The target is glutathione peroxidase, a member of an enzyme family known for reducing peroxides. Its binding site is a patch of helices and loops that mixes hydrophobic side chains with charged ones. The binder is an antibody Fv, with residues numbered sequentially along each chain.

Target sequence: MRKYLILLLVFFALQAVAQKNVYAFKVADNQGKMVSLKKWKGDVLLIVNTATKCGFTPQYKALEALYEKYRAEGFNILDFPCNQFGQQAPGSAAEIHEFCTSNFDVHFPQFAKIDVNGSHEIALYSYLKREQGFRGFGVGTMAEAMDKMLKKKDALYASNSDIKWNFTKFLVSREGKVIARFEPTDDMDMVEKCIVEALHK

Starting design: VH: EVQLVESGGGLVQPGRSLRLSCAASGFTFSDYFMHWVRQAPGKGLEWVSGIDPDGDPLGYADSVKGRFTISRDNAKNSLYLQMNSLRAEDTALYYCAKLVLGGPGSYKDKDVWGQGTMVTVSS VL: DIQMTQSPSSVSASVGDRVTITCRATQGVYSYLAWYQQKPGKAPKLLIYAASTLYSGVPSRFSGSGSGTDFTLTISSLQPEDFATYYCQQNYKPPFTFGGGTKVEIK

The predicted pose of the binder on its target:
């Protein structure tokens, strides 16, 4: 009993620390300037790790449509290029920005290229992954293909909350709480419904 | 240039067998799902079968299940359809296709269809 | 199996008209839906995948919408080169069934 009581007290203390919000974090913008996430306090945020050479890259069009539709209600998208999945985000921050504006008319903020997994992952992503874990790719042909591909590389890939591929999304409430995680295979209509719910709470 | 070239069609009697081949070039064949789609004269498109990069079939249309077998040889960049117990209703132009689904692969993946190979099942 | 029903089976329209083609699935397919164009004697060409994603090189007058069971292909201003048959296909669950087709005829 004393052993379990000590574990429970440590667990409660860790949970109290884990109830912070995203506003404690700073990230580098696409020019390398450090920006505090407090800048978006009161907005609903969608935080996305992205790529320019991925079969999911056309999701930029849907993301821009969501941004344009809901920006006036206090919605923003924070775009973090990441080259860790298939090397599908090559090039400089300037080249990535030019690609996204030229091909998808992107107007939401884009940031410096980052790592989201491993020893160099940025602190924001360490926090996001702790707050919302991986719950699978869902159902359908693409979900099954993703699962098969990742299991072939690592049979235990699903056993942790690491980012699994490009266009993983985290939804953040107006109070800075991480309230949902979406995989690239999740329906964009479902993502929109969750955004609307978060905007109107 | 990305190409798919079907072969092995022809005139065959009911109950007999044919093996269709599709030669792929201009892309890394072993990275992609591949499909057979057929079209009877004057009719619409029918998905027949598909196969993943590892050679596992995705499934078969009910009209051909148990009679047709899809396979691939990644070393030869080739897709196959073994058609057994052929029926008159199997008469169609058979397309080999690389379909775009999106996903984890490369951006701007190409939709590629062959010109088809005609299979005529008649007495 | 998931069956796909297209409507109408044919449409006759003038250049410049807005043409709407619908596709209904017997089960929900989320957004796993593609639209193809086929001209006589030619292989099909992809227009739209993932219900609403425009395939590279396809003119912006083509658009796709819908999710679940009900989907729409729209040609906002019909052009002479749009004379063709159009097919939807679900790719959610094998067999990846096609709709019966919609023939668009230019008056």
């Amino acid at each position: 009993m004393r052993k379990y009581l000590i574990l429970l007290l440590v667990f409660f203390a860790l949970q109290a620390v884990a109830q912070k919000n995203v506003y404690a974090f700073k990230v580098a913008d696409n020019q390398g300037k450090m920006v505090s996430l407090k800048k978006w306090k009161g907005d609903v945020l969608l935080i996305v790790n992205t790529a320019t050479k991925c079969g999911f890259t056309p999701q930029y069009k849907a993301l821009e449509a969501l941004y344009e539709k809901y920006r006036a209600e206090g919605f923003n998208i924070l775009d973090f290029p990441c080259n860790q999945f298939g090397q599908q985000a090559p090039g400089s921050a300037a080249e990535i920005h030019e690609f996204c504006t030229s091909n998808f008319d992107v107007h939401f903020p884009q940031f410096a290229k980052i790592d989201v997994n491993g020893s160099h992952e940025i602190a924001l992503y360490s926090y996001l992954k702790r707050e919302q874990g991986f719950r699978g790719f869902g159902v359908g042909t693409m979900a099954e293909a993703m699962d098969k591909m990742l299991k072939k590389k690592d049979a235990l890939y699903a056993s942790n909350s690491d980012i699994k591929w490009n266009f993983t999304k985290f939804l953040v409430s107006r109070e800075g709480k991480v309230i949902a995680r979406f995989e690239p295979t999740d329906d964009m209509d479902m993502v929109e419904k969750c955004i609307v719910e978060a905007l109107h709470k | 240039e990305v190409q798919l070239v079907e072969s092995g069609g022809g005139l065959v009697q009911p109950g007999r067998s044919l093996r269709l081949s599709c030669a792929a070039s201009g892309f890394t064949f072993s990275d992609y799902f591949m499909h057979w789609v057929r079209q009877a004269p004057g009719k619409g498109l029918e998905w027949v079968s598909g196969i993943d990069p590892d050679g596992d079939p995705l499934g078969y249309a009910d009209s051909v299940k148990g009679r047709f077998t899809i396979s691939r040889d990644n070393a030869k960049n080739s897709l196959y359809l073994q058609m057994n117990s052929l029926r008159a209703e199997d008469t169609a132009l058979y397309y080999c296709a690389k379909l775009v689904l999106g996903g984890p692969g490369s951006y701007k993946d190409k939709d590629v269809w062959g010109q088809g190979t005609m299979v005529t099942v008649s007495s | 199996d998931i069956q796909m029903t297209q409507s109408p089976s044919s449409v006759s329209a003038s250049v410049g008209d807005r043409v709407t083609i619908t596709c209904r699935a017997t089960q929900g397919v989320y957004s796993y839906l593609a639209w193809y164009q086929q001209k006589p004697g030619k292989a099909p060409k992809l227009l739209i995948y993932a219900a609403s994603t425009l395939y590279s090189g396809v003119p912006s007058r083509f658009s796709g919408s819908g999710s679940g069971t009900d989907f729409t292909l729209t040609i906002s201003s019909l052009q002479p080169e749009d004379f063709a048959t159009y097919y939807c296909q679900q790719n959610y669950k094998p067999p990846f069934t096609f709709g019966g087709g919609t023939k668009v005829e230019i008056k």

In the starting model, the heavy-chain CDR-H3 loop lies against target residues 53 to 58, while CDR-H2 faces the target's Lys148 and Lys152. The light-chain CDR-L1 and CDR-L3 loops meet target residues 139 to 142. Every structure and binding outcome here comes from a computational prediction, with nothing measured. Each step modifies the best design so far, called the template, and is compared with it.

Step 1 is light-chain Y49M, and binding to the target probably deteriorates. This framework tyrosine only grazes the target's Gly55 and Pro58, whereas methionine packs against Pro58. The closer contact does not explain the loss, though the flat ring may support nearby loops better than a flexible side chain.

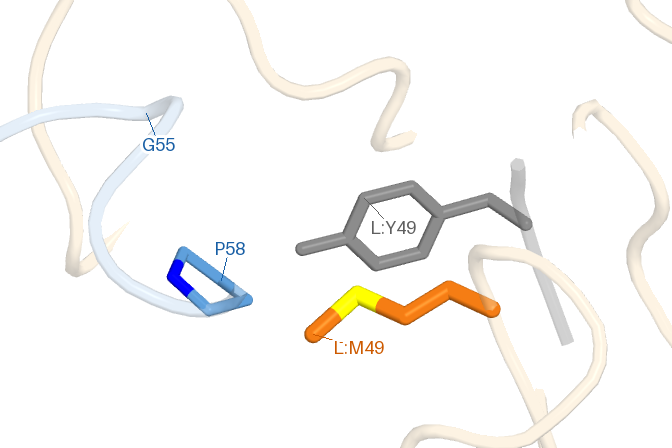
Light-chain Y49M beside target Gly55 and Pro58, with the old side chain gray, the new one orange and target residues blue. Only one of the repeated predictions is pictured each time, with dashes for its possible hydrogen bonds; the text goes by what most predictions agree on, which may be fewer bonds.

In step 2, the heavy-chain Y107E variant's affinity probably stays level with the template. In CDR-H3, Tyr107 makes a backbone hydrogen bond with the target's Lys53 and packs against Lys53, Cys54, Thr57, Pro58, Phe99 and Phe104. Glutamate keeps only the bond and packing with Lys53, while light-chain Tyr49 settles against target Pro58. The ring's broad contacts seem to contribute less than their extent suggests, and the template keeps tyrosine.

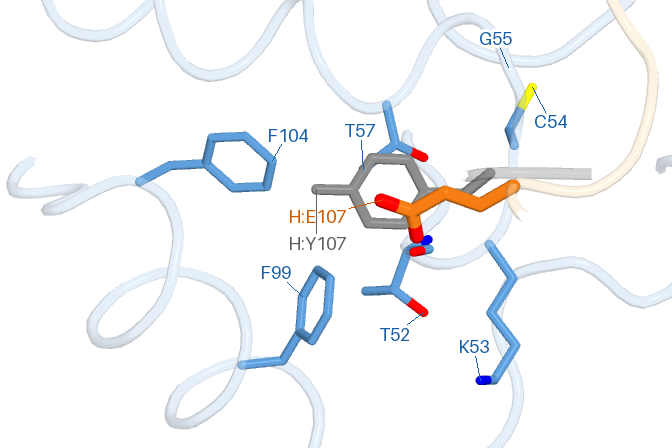
Heavy-chain Y107E with target residues including Lys53, Cys54, Thr57, Phe99 and Phe104.

Step 3, light-chain Y32E, is predicted to reduce affinity sharply. Tyr32 in CDR-L1 rests on the target's Met142, and with glutamate there the complex cannot be modelled reliably. A charged carboxylate is likely a poor replacement for an aromatic ring covering a greasy methionine.

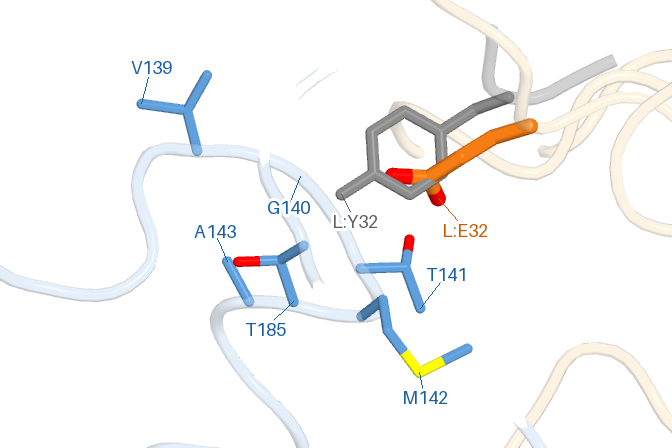
Light-chain Y32E near target Val139, Gly140, Thr141 and Met142.

Heavy-chain P104Y, in step 4, is a strongly affinity-reducing change in the model. Pro104 in CDR-H3 nestles among the target's Phe56, Met146, Met149 and Trp165, and its backbone hydrogen-bonds to Gln88 and Trp165. The tyrosine variant has no dependable binding pose. Proline's compact, rigid ring probably both fits this hydrophobic pocket and shapes the loop.

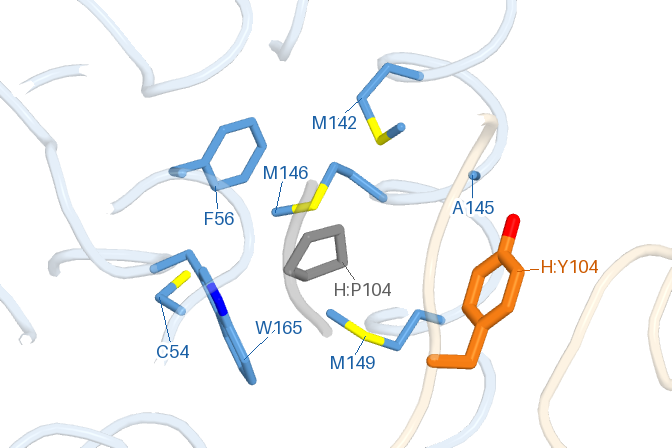
Heavy-chain P104Y laid onto the earlier design's pose, among target Phe56, Met146, Met149 and Trp165.

In step 5, light-chain F96K is expected to make the binder far less sticky toward the target. Phe96 in CDR-L3 packs on the target's Thr141, and the lysine variant yields no trustworthy arrangement. This position usually lies near the junction of the two antibody chains, where burying a charge could be costly.

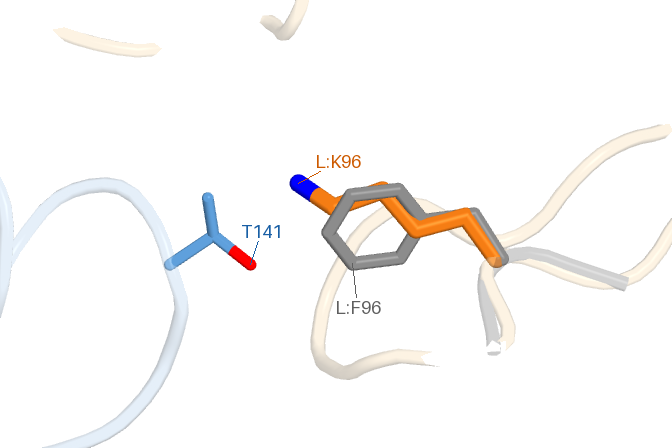
Light-chain F96K laid onto the earlier design's pose, beside target Thr141.

With heavy-chain S106K in step 6, binding probably improves. Serine and lysine at this CDR-H3 position both just brush the target's Lys53, Cys54, Gly55 and Gln88, so the contacts leave the gain unexplained. S106K joins the template.

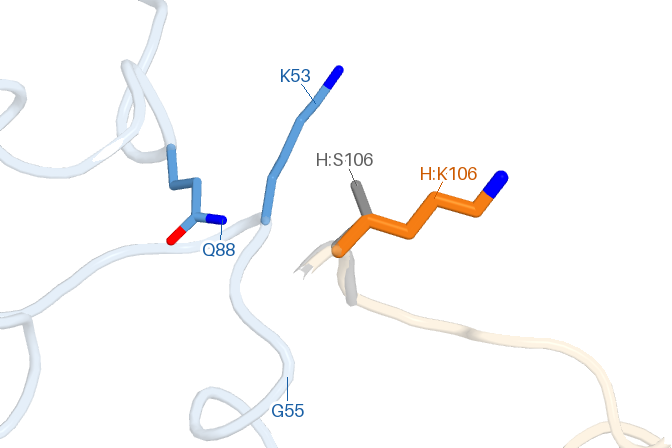
Heavy-chain S106K near target Lys53, Gly55 and Gln88.

In step 7, the light-chain Y30N variant's affinity probably rises above the template. The old and new CDR-L1 side chains both pack against the target's Asp187. A small polar amide may suit this acidic neighbor better than a bulky ring, although no new bond appears. Y30N is carried forward.

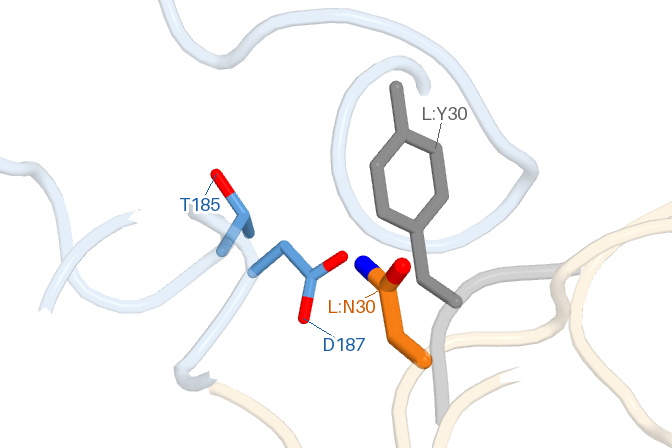
Light-chain Y30N beside target Thr185 and Asp187.

Step 8, light-chain K93E, is predicted to cause a large drop in affinity. Lys93 in CDR-L3 packs against the target's Gly140, while glutamate loses that contact and only skims Thr141. Lysine's long hydrocarbon stem may lie better against the target's loop, and the charge reversal could add to the cost.

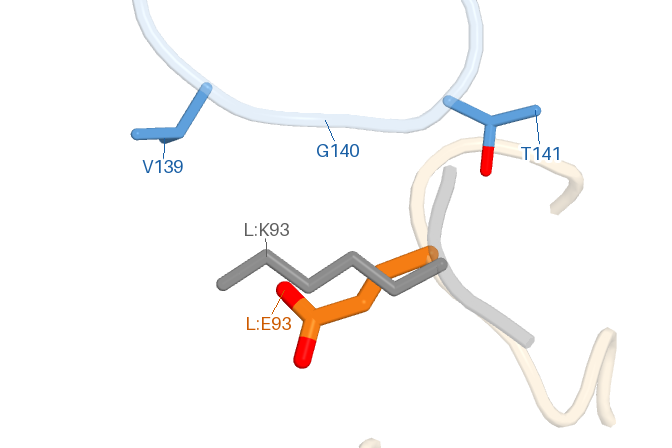
Light-chain K93E near target Val139, Gly140 and Thr141.

Heavy-chain P104T, in step 9, is an affinity-reducing change in the model. Threonine still packs on the target's Met146 and Met149, but gives up proline's packing on Phe56 and Trp165 and its backbone hydrogen bonds to Gln88 and Trp165. The penalty is milder than with tyrosine, suggesting that a small residue can enter the pocket but proline's shape serves it better.

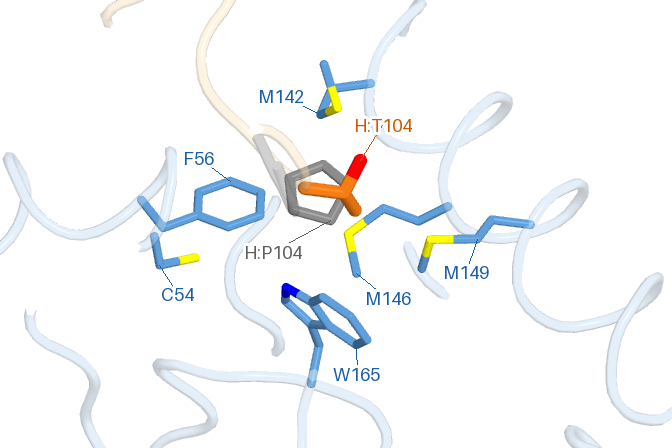
Heavy-chain P104T among target Phe56, Met146, Met149 and Trp165.

In step 10, heavy-chain Y107L is expected to leave the binder about as sticky as before. Leucine keeps the backbone bond to the target's Lys53 and the packing on Lys53, Cys54, Thr57 and Pro58, but no longer packs on Phe99 or Phe104. As with glutamate, those aromatic contacts appear dispensable. Tyrosine stays in the template.

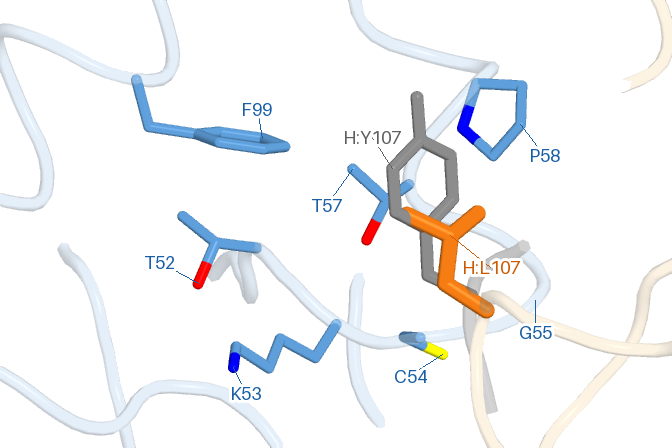
Heavy-chain Y107L with target Lys53, Cys54, Thr57, Pro58 and Phe99.

Step 11 combines heavy-chain G102A + light-chain P94A, and binding probably improves. In CDR-H3, Gly102 lightly touches the target's Gly55 and Met142, and alanine adds a faint contact with Phe56. In CDR-L3, Pro94 only grazes target Thr141, whereas Ala94 forms a backbone hydrogen bond to it, plausibly through the amide hydrogen that proline lacks.

The surroundings shift too. Heavy-chain Leu101 and Pro104 now pack on target Met142, and light-chain Tyr92 trades one hydrogen bond to target Thr141 for one to the backbone of target Val139. Both substitutions enter the template, and neither can be credited alone.

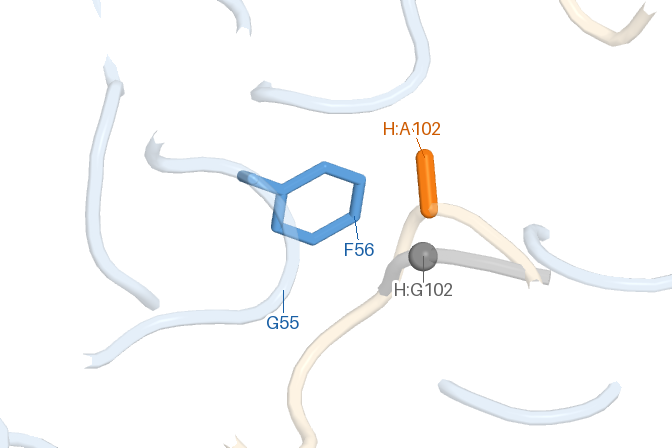
Heavy-chain G102A beside target Gly55 and Phe56.

In step 12, the affinity of heavy-chain F33N + light-chain S52T probably sinks far below the template. Phe33 in CDR-H1 packs on the target's Thr141, Met142 and Ala145, where asparagine holds no stable contact. Ser52 in CDR-L2 has a backbone hydrogen bond with target Lys61, which threonine hardly reaches. Uncovering the helix face and losing the bond could each hurt, and their effects cannot be separated.

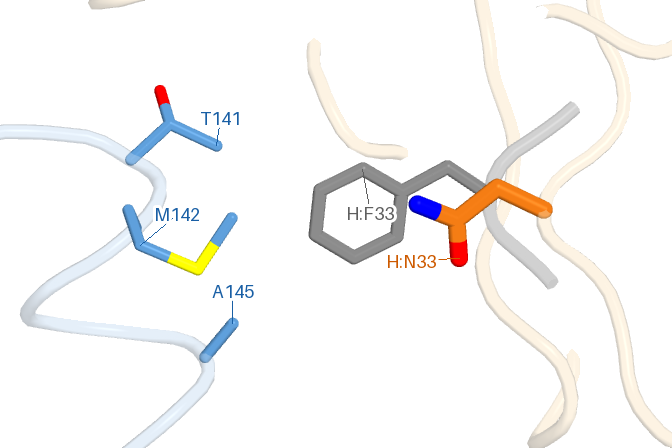
Heavy-chain F33N near target Thr141, Met142 and Ala145.

Step 13, heavy-chain Y107I, is predicted to reduce affinity. Isoleucine keeps the backbone bond to the target's Lys53 and packs on Lys53, Cys54, Thr57 and Pro58, losing Phe99 and Phe104. Leucine does the same without penalty, albeit on an earlier template, so the contacts cannot explain the difference. Isoleucine branches next to the backbone, unlike tyrosine, glutamate and leucine, and that may strain the loop.

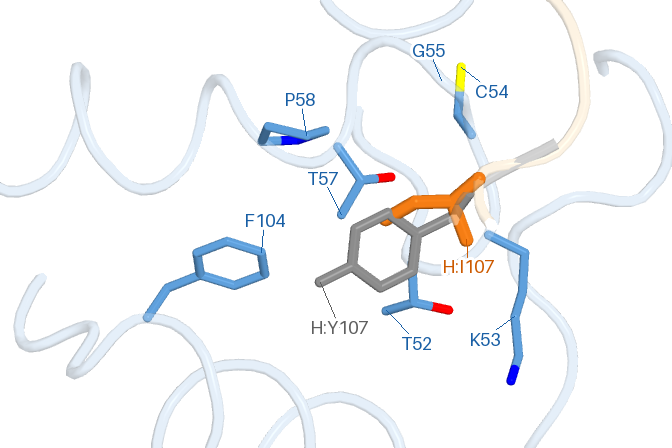
Heavy-chain Y107I with target Lys53, Cys54, Thr57, Pro58 and Phe104.

In step 14, heavy-chain D54V + G103L is a strongly affinity-reducing change in the model. Asp54 in CDR-H2 packs on the target's Lys148 and forms salt bridges with Lys148 and Lys152. Gly103 in CDR-H3 hydrogen-bonds backbone to backbone with target Gly55 and Phe56. The variant cannot be placed on the target with confidence. Valine removes a complementary charge and leucine may crowd a close backbone approach, so either or both could be responsible.

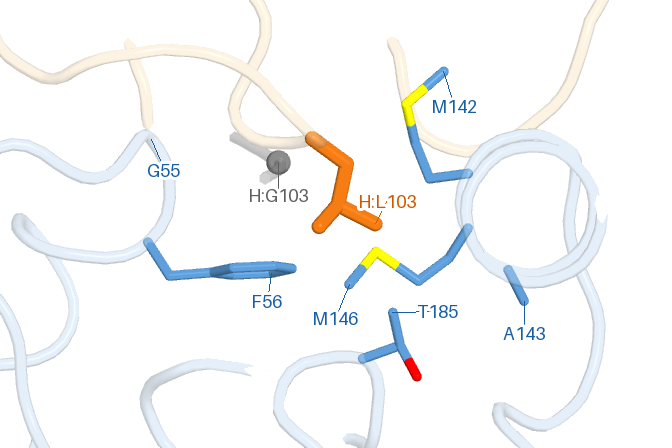
Heavy-chain G103L near target Gly55, Phe56, Met142 and Met146.

The best design is therefore the template from step 11, carrying heavy-chain G102A + S106K and light-chain Y30N + P94A. It is predicted to bind far better than the starting design, and its interface is modelled with confidence.

Final design: VH: EVQLVESGGGLVQPGRSLRLSCAASGFTFSDYFMHWVRQAPGKGLEWVSGIDPDGDPLGYADSVKGRFTISRDNAKNSLYLQMNSLRAEDTALYYCAKLVLAGPGKYKDKDVWGQGTMVTVSS VL: DIQMTQSPSSVSASVGDRVTITCRATQGVNSYLAWYQQKPGKAPKLLIYAASTLYSGVPSRFSGSGSGTDFTLTISSLQPEDFATYYCQQNYKAPFTFGGGTKVEIK

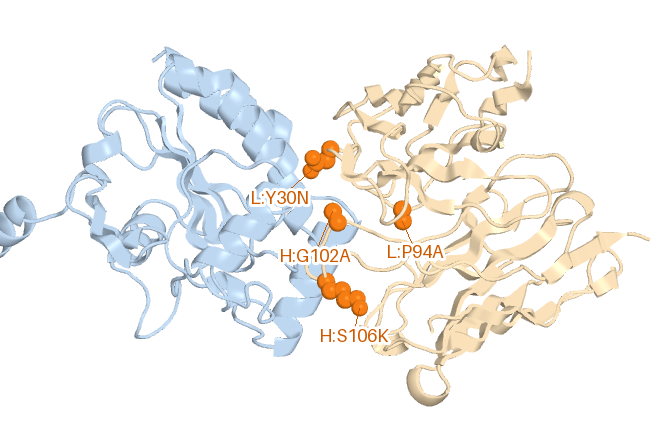
The final complex, with the target pale blue, the binder pale orange and side chains that differ from the start as orange spheres.

For this target, the predictions favor a CDR-H3 that puts heavy-chain Pro104 into the hydrophobic pocket and keeps its backbone bonded to target Lys53, Gly55 and Phe56. They also favor aromatic cover for target Thr141 and Met142 from light-chain Tyr32 and Phe96. Heavy-chain Phe33 and Gly103, light-chain Ser52, and the heavy-chain aspartates at 52, 54 and 56 facing target Lys148 look worth keeping, though none is tested alone.

Around that core, the models prefer lysine at heavy-chain 106 and light-chain 93, asparagine at light-chain 30, tyrosine at light-chain 49, and the paired alanines at heavy-chain 102 and light-chain 94. Heavy-chain 107 accepts tyrosine, glutamate or leucine, but fares worse with isoleucine. Above all, the predictions advise against bulk in place of heavy-chain Pro104, charges in place of light-chain Tyr32 or Phe96, and an acid at light-chain 93.